Client: My target is MraZ, a transcriptional regulator from a Gammaproteobacteria bacterium.

Target sequence: MYQGPANVTLDTKGRFGVPARYRQGVAEASGGRVVCTVHPNRCVLIYVPDDFAKVRDEVIRQTGNRDLERLILGYATDVSLDAAGRLRVPPVLREHCDLQRQATLLALGRSFELWDAARWRERALEVGTSESVDAALSAVQL

Starting minibinder: SSAFDPDTELDRRIDEELDPLAARMFKAGERYIKEKLPGLSKETQERIMDAFVLAMAEALDEMAEAMEEASQ

Predicted starting complex, target first:
Amino acid sequence: MYQGPANVTLDTKGRFGVPARYRQGVAEASGGRVVCTVHPNRCVLIYVPDDFAKVRDEVIRQTGNRDLERLILGYATDVSLDAAGRLRVPPVLREHCDLQRQATLLALGRSFELWDAARWRERALEVGTSESVDAALSAVQL
Amino acid sequence: SSAFDPDTELDRRIDEELDPLAARMFKAGERYIKEKLPGLSKETQERIMDAFVLAMAEALDEMAEAMEEASQ
Repeated sequence: MYQGPANVTLDTKGRFGVPARYRQGVAEASGGRVVCTVHPNRCVLIYVPDDFAKVRDEVIRQTGNRDLERLILGYATDVSLDAAGRLRVPPVLREHCDLQRQATLLALGRSFELWDAARWRERALEVGTSESVDAALSAVQL
Repeated sequence: SSAFDPDTELDRRIDEELDPLAARMFKAGERYIKEKLPGLSKETQERIMDAFVLAMAEALDEMAEAMEEASQ
């Protein structure tokens, strides 16, 4: 079922409630364990561990790109759902991604992305007007 | 201090008081939906629980603020 982006709120400790539609899947896939890291576009990437292992292997195969390794692997942090169904975003990731109180969670298949809500609104507009997206869309034929 | 200084002793004590409450509130919401709203679709139950969790987070933030003010 497609339900679009989820609005979530970070508390003062950087915890957010994982939407119910995703909570059961994370619990079943990994017992509530995820790996958080950062994307160059300054959003938090969240994977169940098996999916992160695939990403790690892909990043390692990208020889000669030390900055990609530093970013994806160097920031990677294990986090677990707590008893209240929340994930705590590590402070260093919150700072890197400039997360404030309001955030947007996207489910993209093998990962989630957690964006500062204001920056996601700006980013979403940029994506919608991107020439590279326009070119890719023409090939897909909606 | 800055919003990114989670190690203040007052903040730690407030969290120790409120984290068990948050877990209990969450479980109470899940139990209510399961027991009193089982006829609603799973999607509708999830929307209700998400609304409850959002309201719970707002209430916990207000409780923490009140506890901090009472400590001054």

Where is the site?

Consultant: It covers target strands around R15 and R86, nearby loops, and the helix carrying A20 and R23. Every structure here is predicted, and every binding outcome is inferred from those models, never measured. Each trial edits the best design so far, the template.

Client: What are binder edits E43Y and M49F together likely to do to binding?

Consultant: They are predicted to diminish it. In helix 2, E43 grazes target Q3 and M49 grazes target R23. With both aromatics in place, the binder has no reliable pose, and neither edit can be blamed alone.

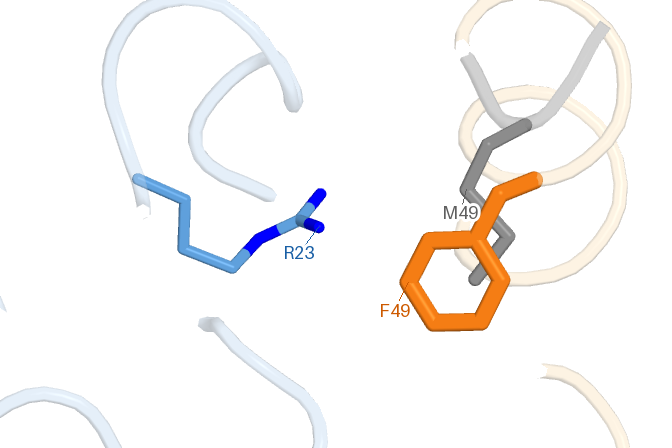
M49F beside target R23, with the old side chain gray, the new one orange and target residues blue. Here and below, any dashes link polar atoms that lie close in one sampled model; the description keeps to bonds found in a majority of the models.

Client: Should I prioritize L54N when choosing binders to make?

Consultant: No particular reason; predicted binding is about unchanged. This helix 2 leucine brushes target T9, while asparagine hydrogen-bonds to the backbone of target N7. The cost of desolvating an amide may offset that bond. L54 stays.

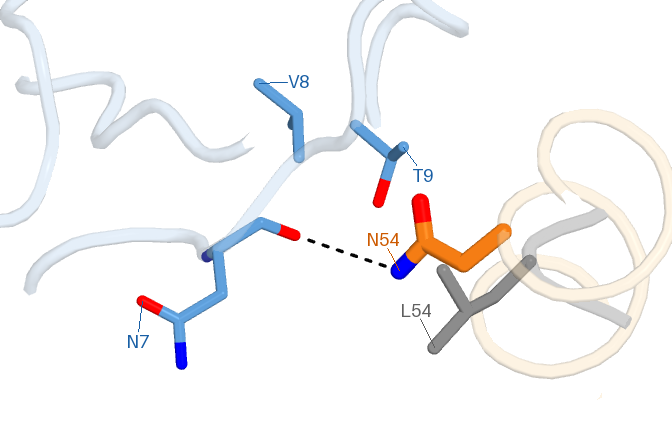
L54N with target N7, V8 and T9.

Client: If F26W were the only difference from the template, would binding remain the same?

Consultant: No, it is predicted to decrease. F26, in helix 1, rests against target R23, A84 and G85. Tryptophan leaves the pose uncertain, perhaps because its larger ring cannot fit there.

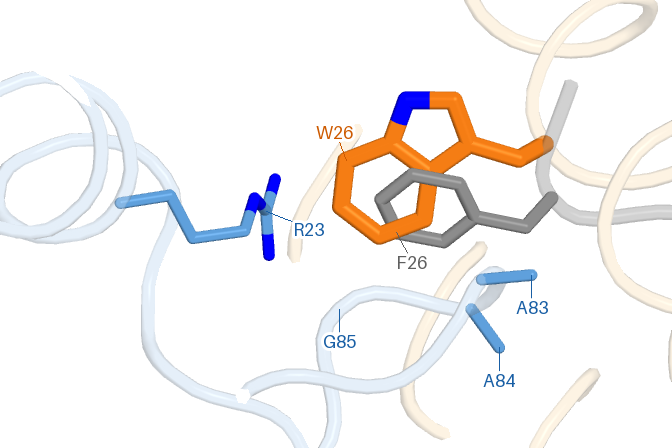
F26W with target R23, A83, A84 and G85.

Client: How should K42T rank against the template?

Consultant: About level in predicted binding. Neither residue makes a lasting target contact from this helix 2 position, so K42 stays.

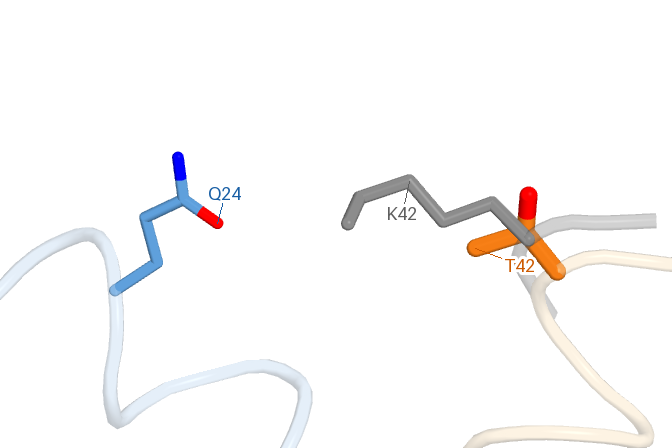
K42T with target Q24.

Client: What's A22Y likely to do?

Consultant: It is expected to weaken binding. A22, in helix 1, just reaches target A84 and R86. The tyrosine variant cannot be placed with confidence, suggesting too little room for a ring.

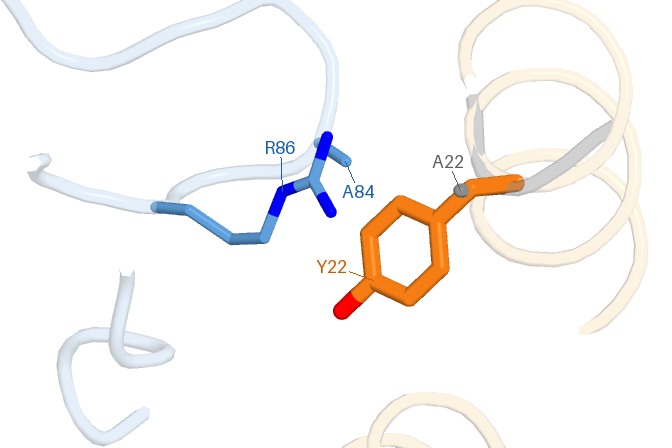
A22Y with target A84 and R86.

Client: Does F4I deserve priority?

Consultant: Not especially; modelled binding is much the same. In this template, neither side chain steadily engages the target from the binder's N-terminal loop. F4 is kept.

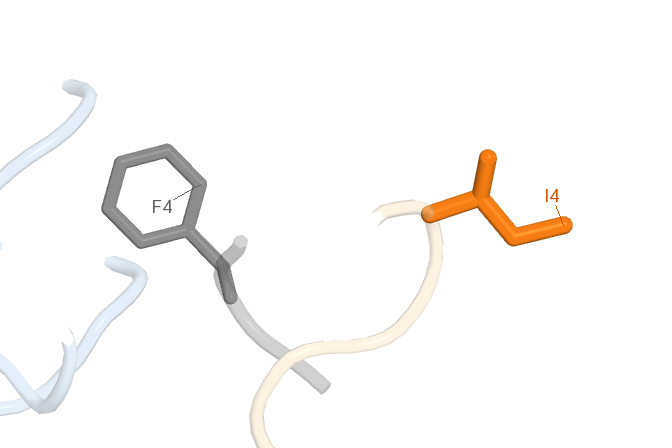
F4I, with the old binder laid onto the new pose and no target residue close enough to draw.

Client: With A23L alone, would binding stay the same?

Consultant: No, it is expected to fall. A23, in helix 1, lightly touches target A83 and A84. Leucine gives no dependable pose and may crowd that loop.

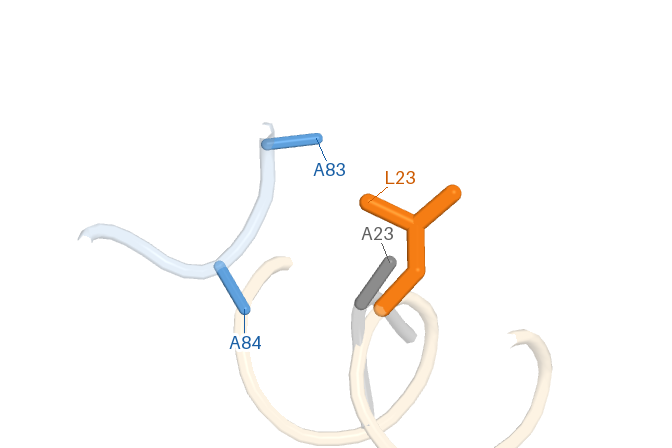
A23L with target A83 and A84.

Client: Where does D19M rank?

Consultant: Below the template in predicted binding. D19, in helix 1, forms salt bridges with target R15 and R86. Neutral methionine cannot pair with those charges, which probably explains its uncertain pose.

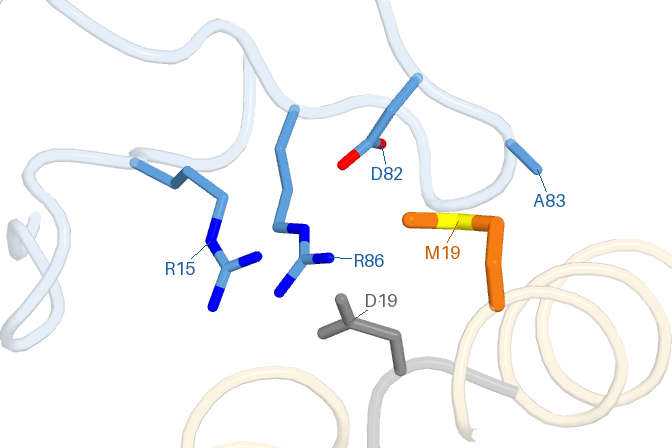
D19M with target R15, D82, A83 and R86.

Client: What's the likely effect of D5V?

Consultant: It is predicted to enhance binding. The loop aspartate has no stable partner, whereas valine packs against target T12 and K13 and makes a backbone-to-backbone hydrogen bond with T12. Binder F4 also gains contacts with target L10, T12 and G14. Valine favors extended backbones, which may help the loop lie along the target. D5V enters the template.

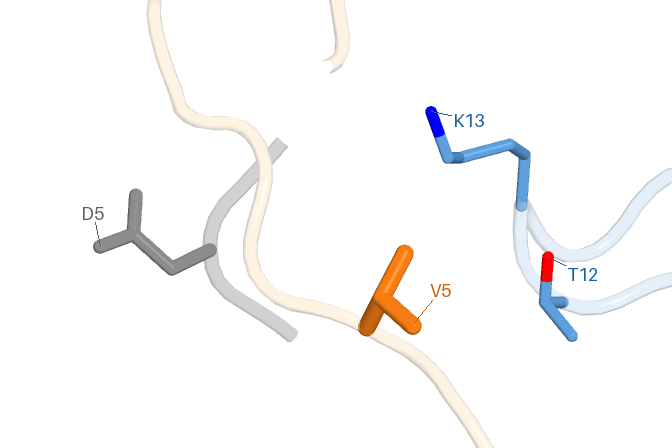
D5V with target T12 and K13, the old binder laid onto the new pose.

Client: Should I prioritize D11E on the binder?

Consultant: No, predicted binding falls on this template. Binder D11, in helix 1, leans on target K13, while glutamate holds no steady contact. Binder F4 and V5 also lose packing on target T12, and V5 on K13, so the extra length may unsettle the loop.

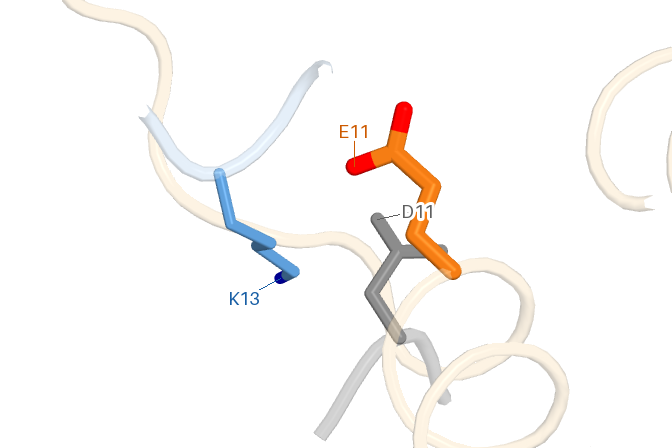
Binder D11E with target K13.

Client: Would A22M alone leave binding unchanged?

Consultant: No, computed binding decreases. Like alanine, methionine only skims target A84 and R86. Meanwhile binder V5 loses its hold on target T12, and F4 its contact with target Q100. The local contacts don't explain those distant losses.

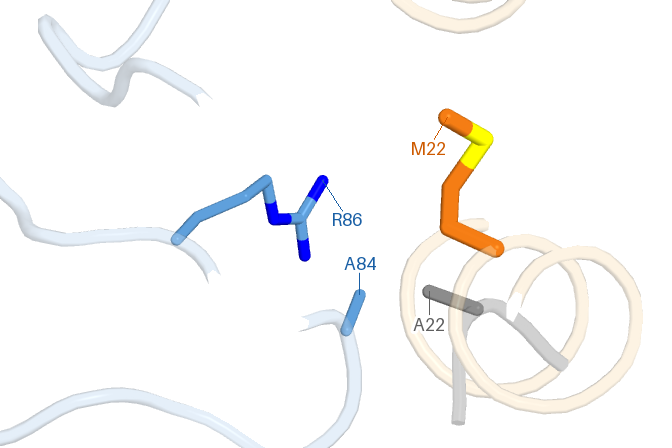
A22M with target A84 and R86.

Client: How does F4R compare with the template?

Consultant: It ranks lower in predicted binding. F4 now nestles among target L10, T12, G14, R94, L99 and Q100. Arginine finds no lasting contact, and binder V5 loses its hydrogen bond and packing. A positive charge probably suits this partly nonpolar pocket poorly.

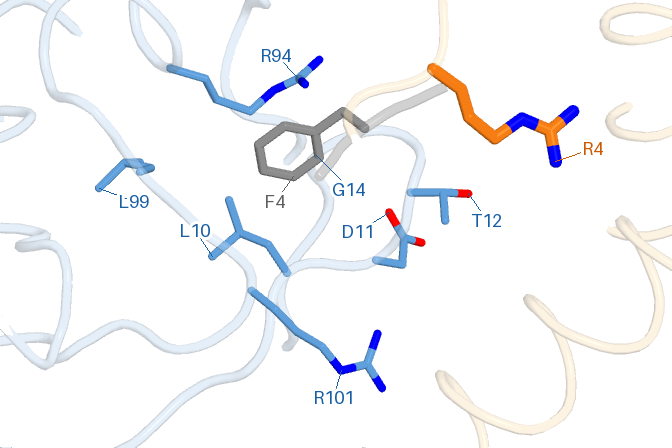
F4R with target L10, T12, G14, R94 and L99.

Client: What's A23L likely to do now that V5 is present?

Consultant: It is expected to diminish binding greatly. A23 here sits against target A83, and leucine again leaves the pose unresolved. Both trials suggest a gap sized for a small side chain.

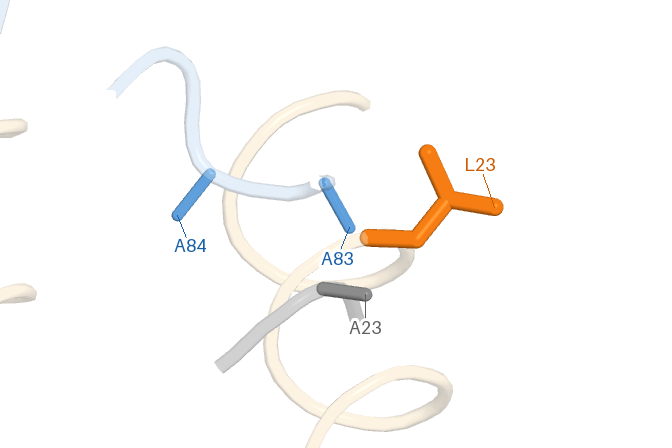
A23L beside target A83 and A84.

Client: Is F4Y one to prioritize?

Consultant: No, expected binding drops. Tyrosine gives up the phenylalanine's pocket contacts and merely grazes target P91 and R94, while binder V5 lets go of target T12 and K13. The added hydroxyl may be costly to bury.

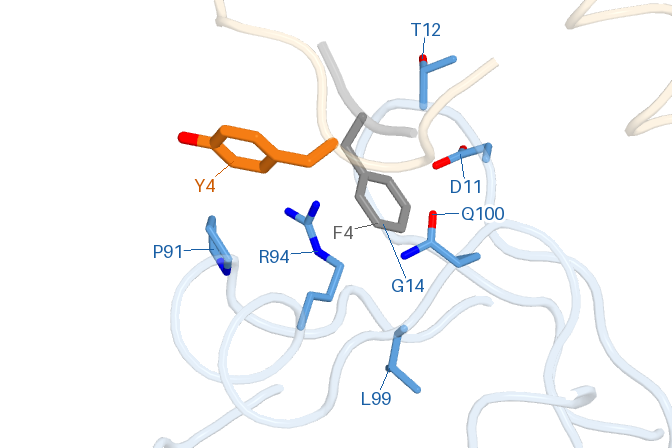
F4Y with target T12, G14, P91, R94 and L99.

Client: If only D50W changed, would binding hold steady?

Consultant: No, it is predicted to fall sharply. D50, in helix 2, lies against target P19 and hydrogen-bonds to the backbone of target A20. Bulky tryptophan cannot accept a hydrogen bond as a carboxylate does, a plausible reason why no trustworthy pose emerges.

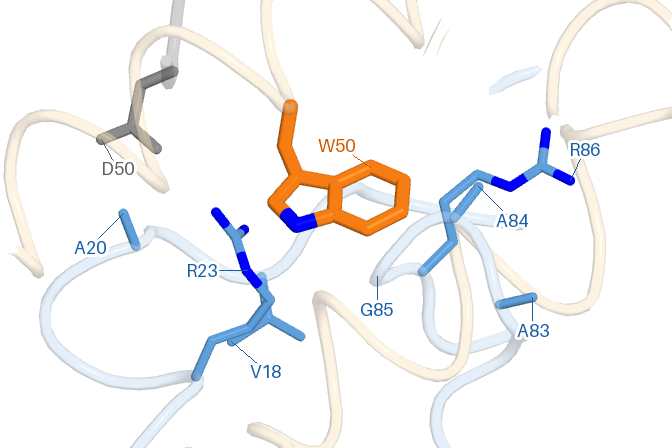
D50W laid onto the earlier design's pose, with target V18, A20 and R23.

Client: How should I rank A57M?

Consultant: Far above the template in predicted binding. Alanine makes no steady contact from helix 2, but methionine reaches target D11, R15, F16 and R86, and binder F4 adds contact with target R101. The flexible, nonpolar chain appears to fill empty space over the target's strands. A57M is carried forward.

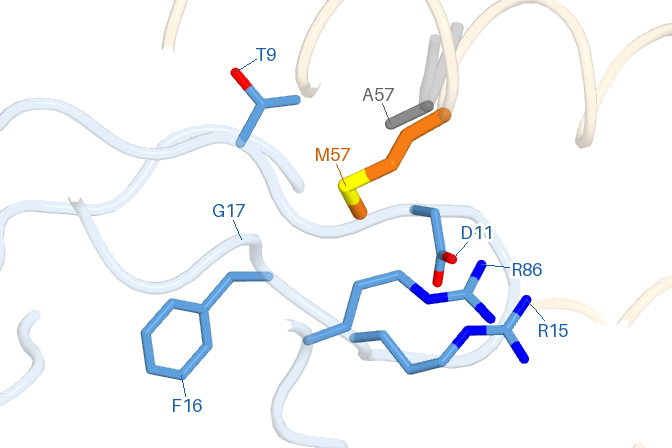
A57M with target D11, R15, F16 and R86.

Client: What are binder edits D11E and E68R likely to do together?

Consultant: They are expected to enhance binding. E11 keeps the aspartate's backbone hydrogen bond to target K13 and adds packing and a salt bridge there, although binder D15 stops packing on that lysine. In helix 2, E68 has no steady partner, while R68 brushes target T12 and K13. Since D11E alone ranks lower before M57 is present, the gain could reflect R68, the changed template or both. Both edits join the template.

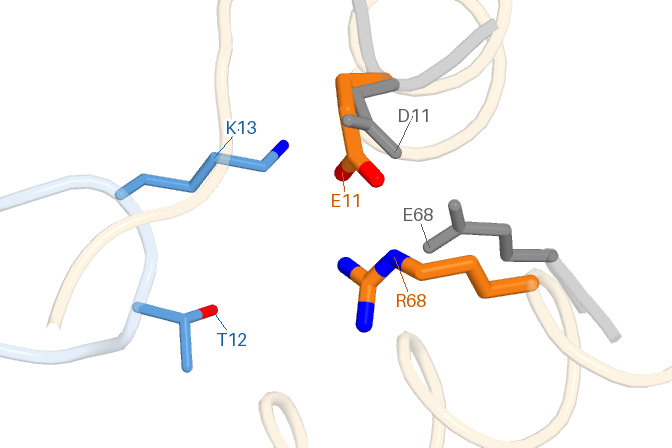
Binder D11E and E68R with target T12 and K13.

Client: Should I prioritize E43Q with D50Y?

Consultant: No, predicted binding falls steeply. E43 only grazes target Q3, whereas D50 engages target P19 and A20. The variant has no reliable placement. Given D50W, I suspect the tyrosine, but this trial doesn't separate the edits.

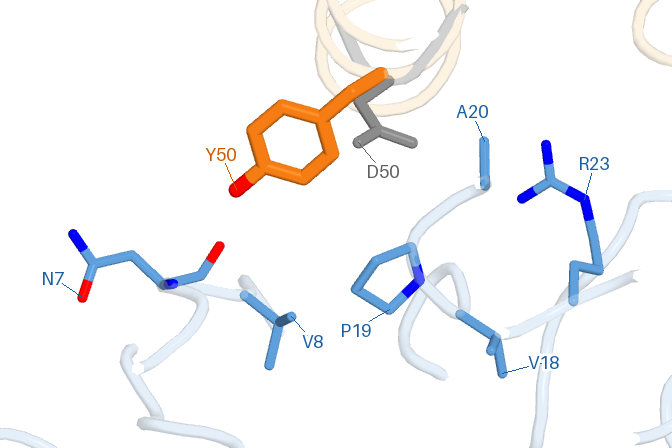
D50Y laid onto the earlier design's pose, with target P19, A20 and R23.

Client: Which design comes out best overall?

Consultant: The one carrying D5V, D11E, A57M and E68R. Its predicted binding is far better than the start's, and its interface is modelled with confidence.

Its sequence: SSAFVPDTELERRIDEELDPLAARMFKAGERYIKEKLPGLSKETQERIMDAFVLAMMEALDEMAEAMREASQ

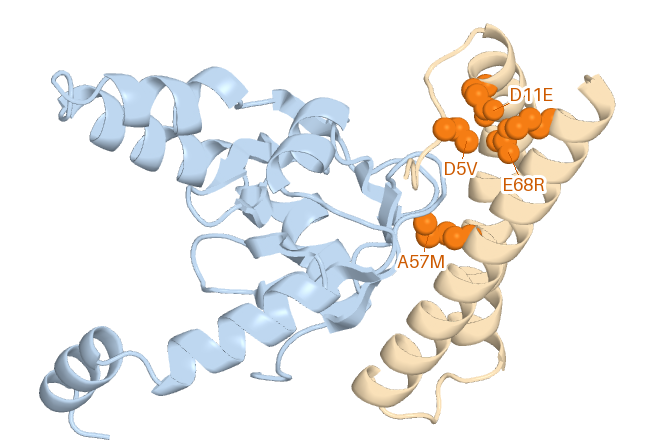
The whole final complex, target pale blue and binder pale orange, with side chains that differ from the start as orange spheres.

Client: So what does this target want from a binder?

Consultant: The predictions favor acidic binder residues facing the target's basic ones: E11 at K13, D15 at K13 and R15, D19 at R15 and R86, and D61 at R101. They also favor nonpolar packing, with binder M57 over the strands, F26 against target R23, A84 and G85, and V5 along target T12, where it seems to help seat F4 in its pocket. Binder E46 and D50 cover the region around target A20, with D50 bonding to its backbone.

On the binder, they argue against enlarging A22, A23 or F26, making the seated F4 more polar, swapping D19 for a nonpolar residue, or putting an aromatic at position 50. Extra bulk seems to pay where there is space to fill, as at position 57, and to cost where the helix already meets the target.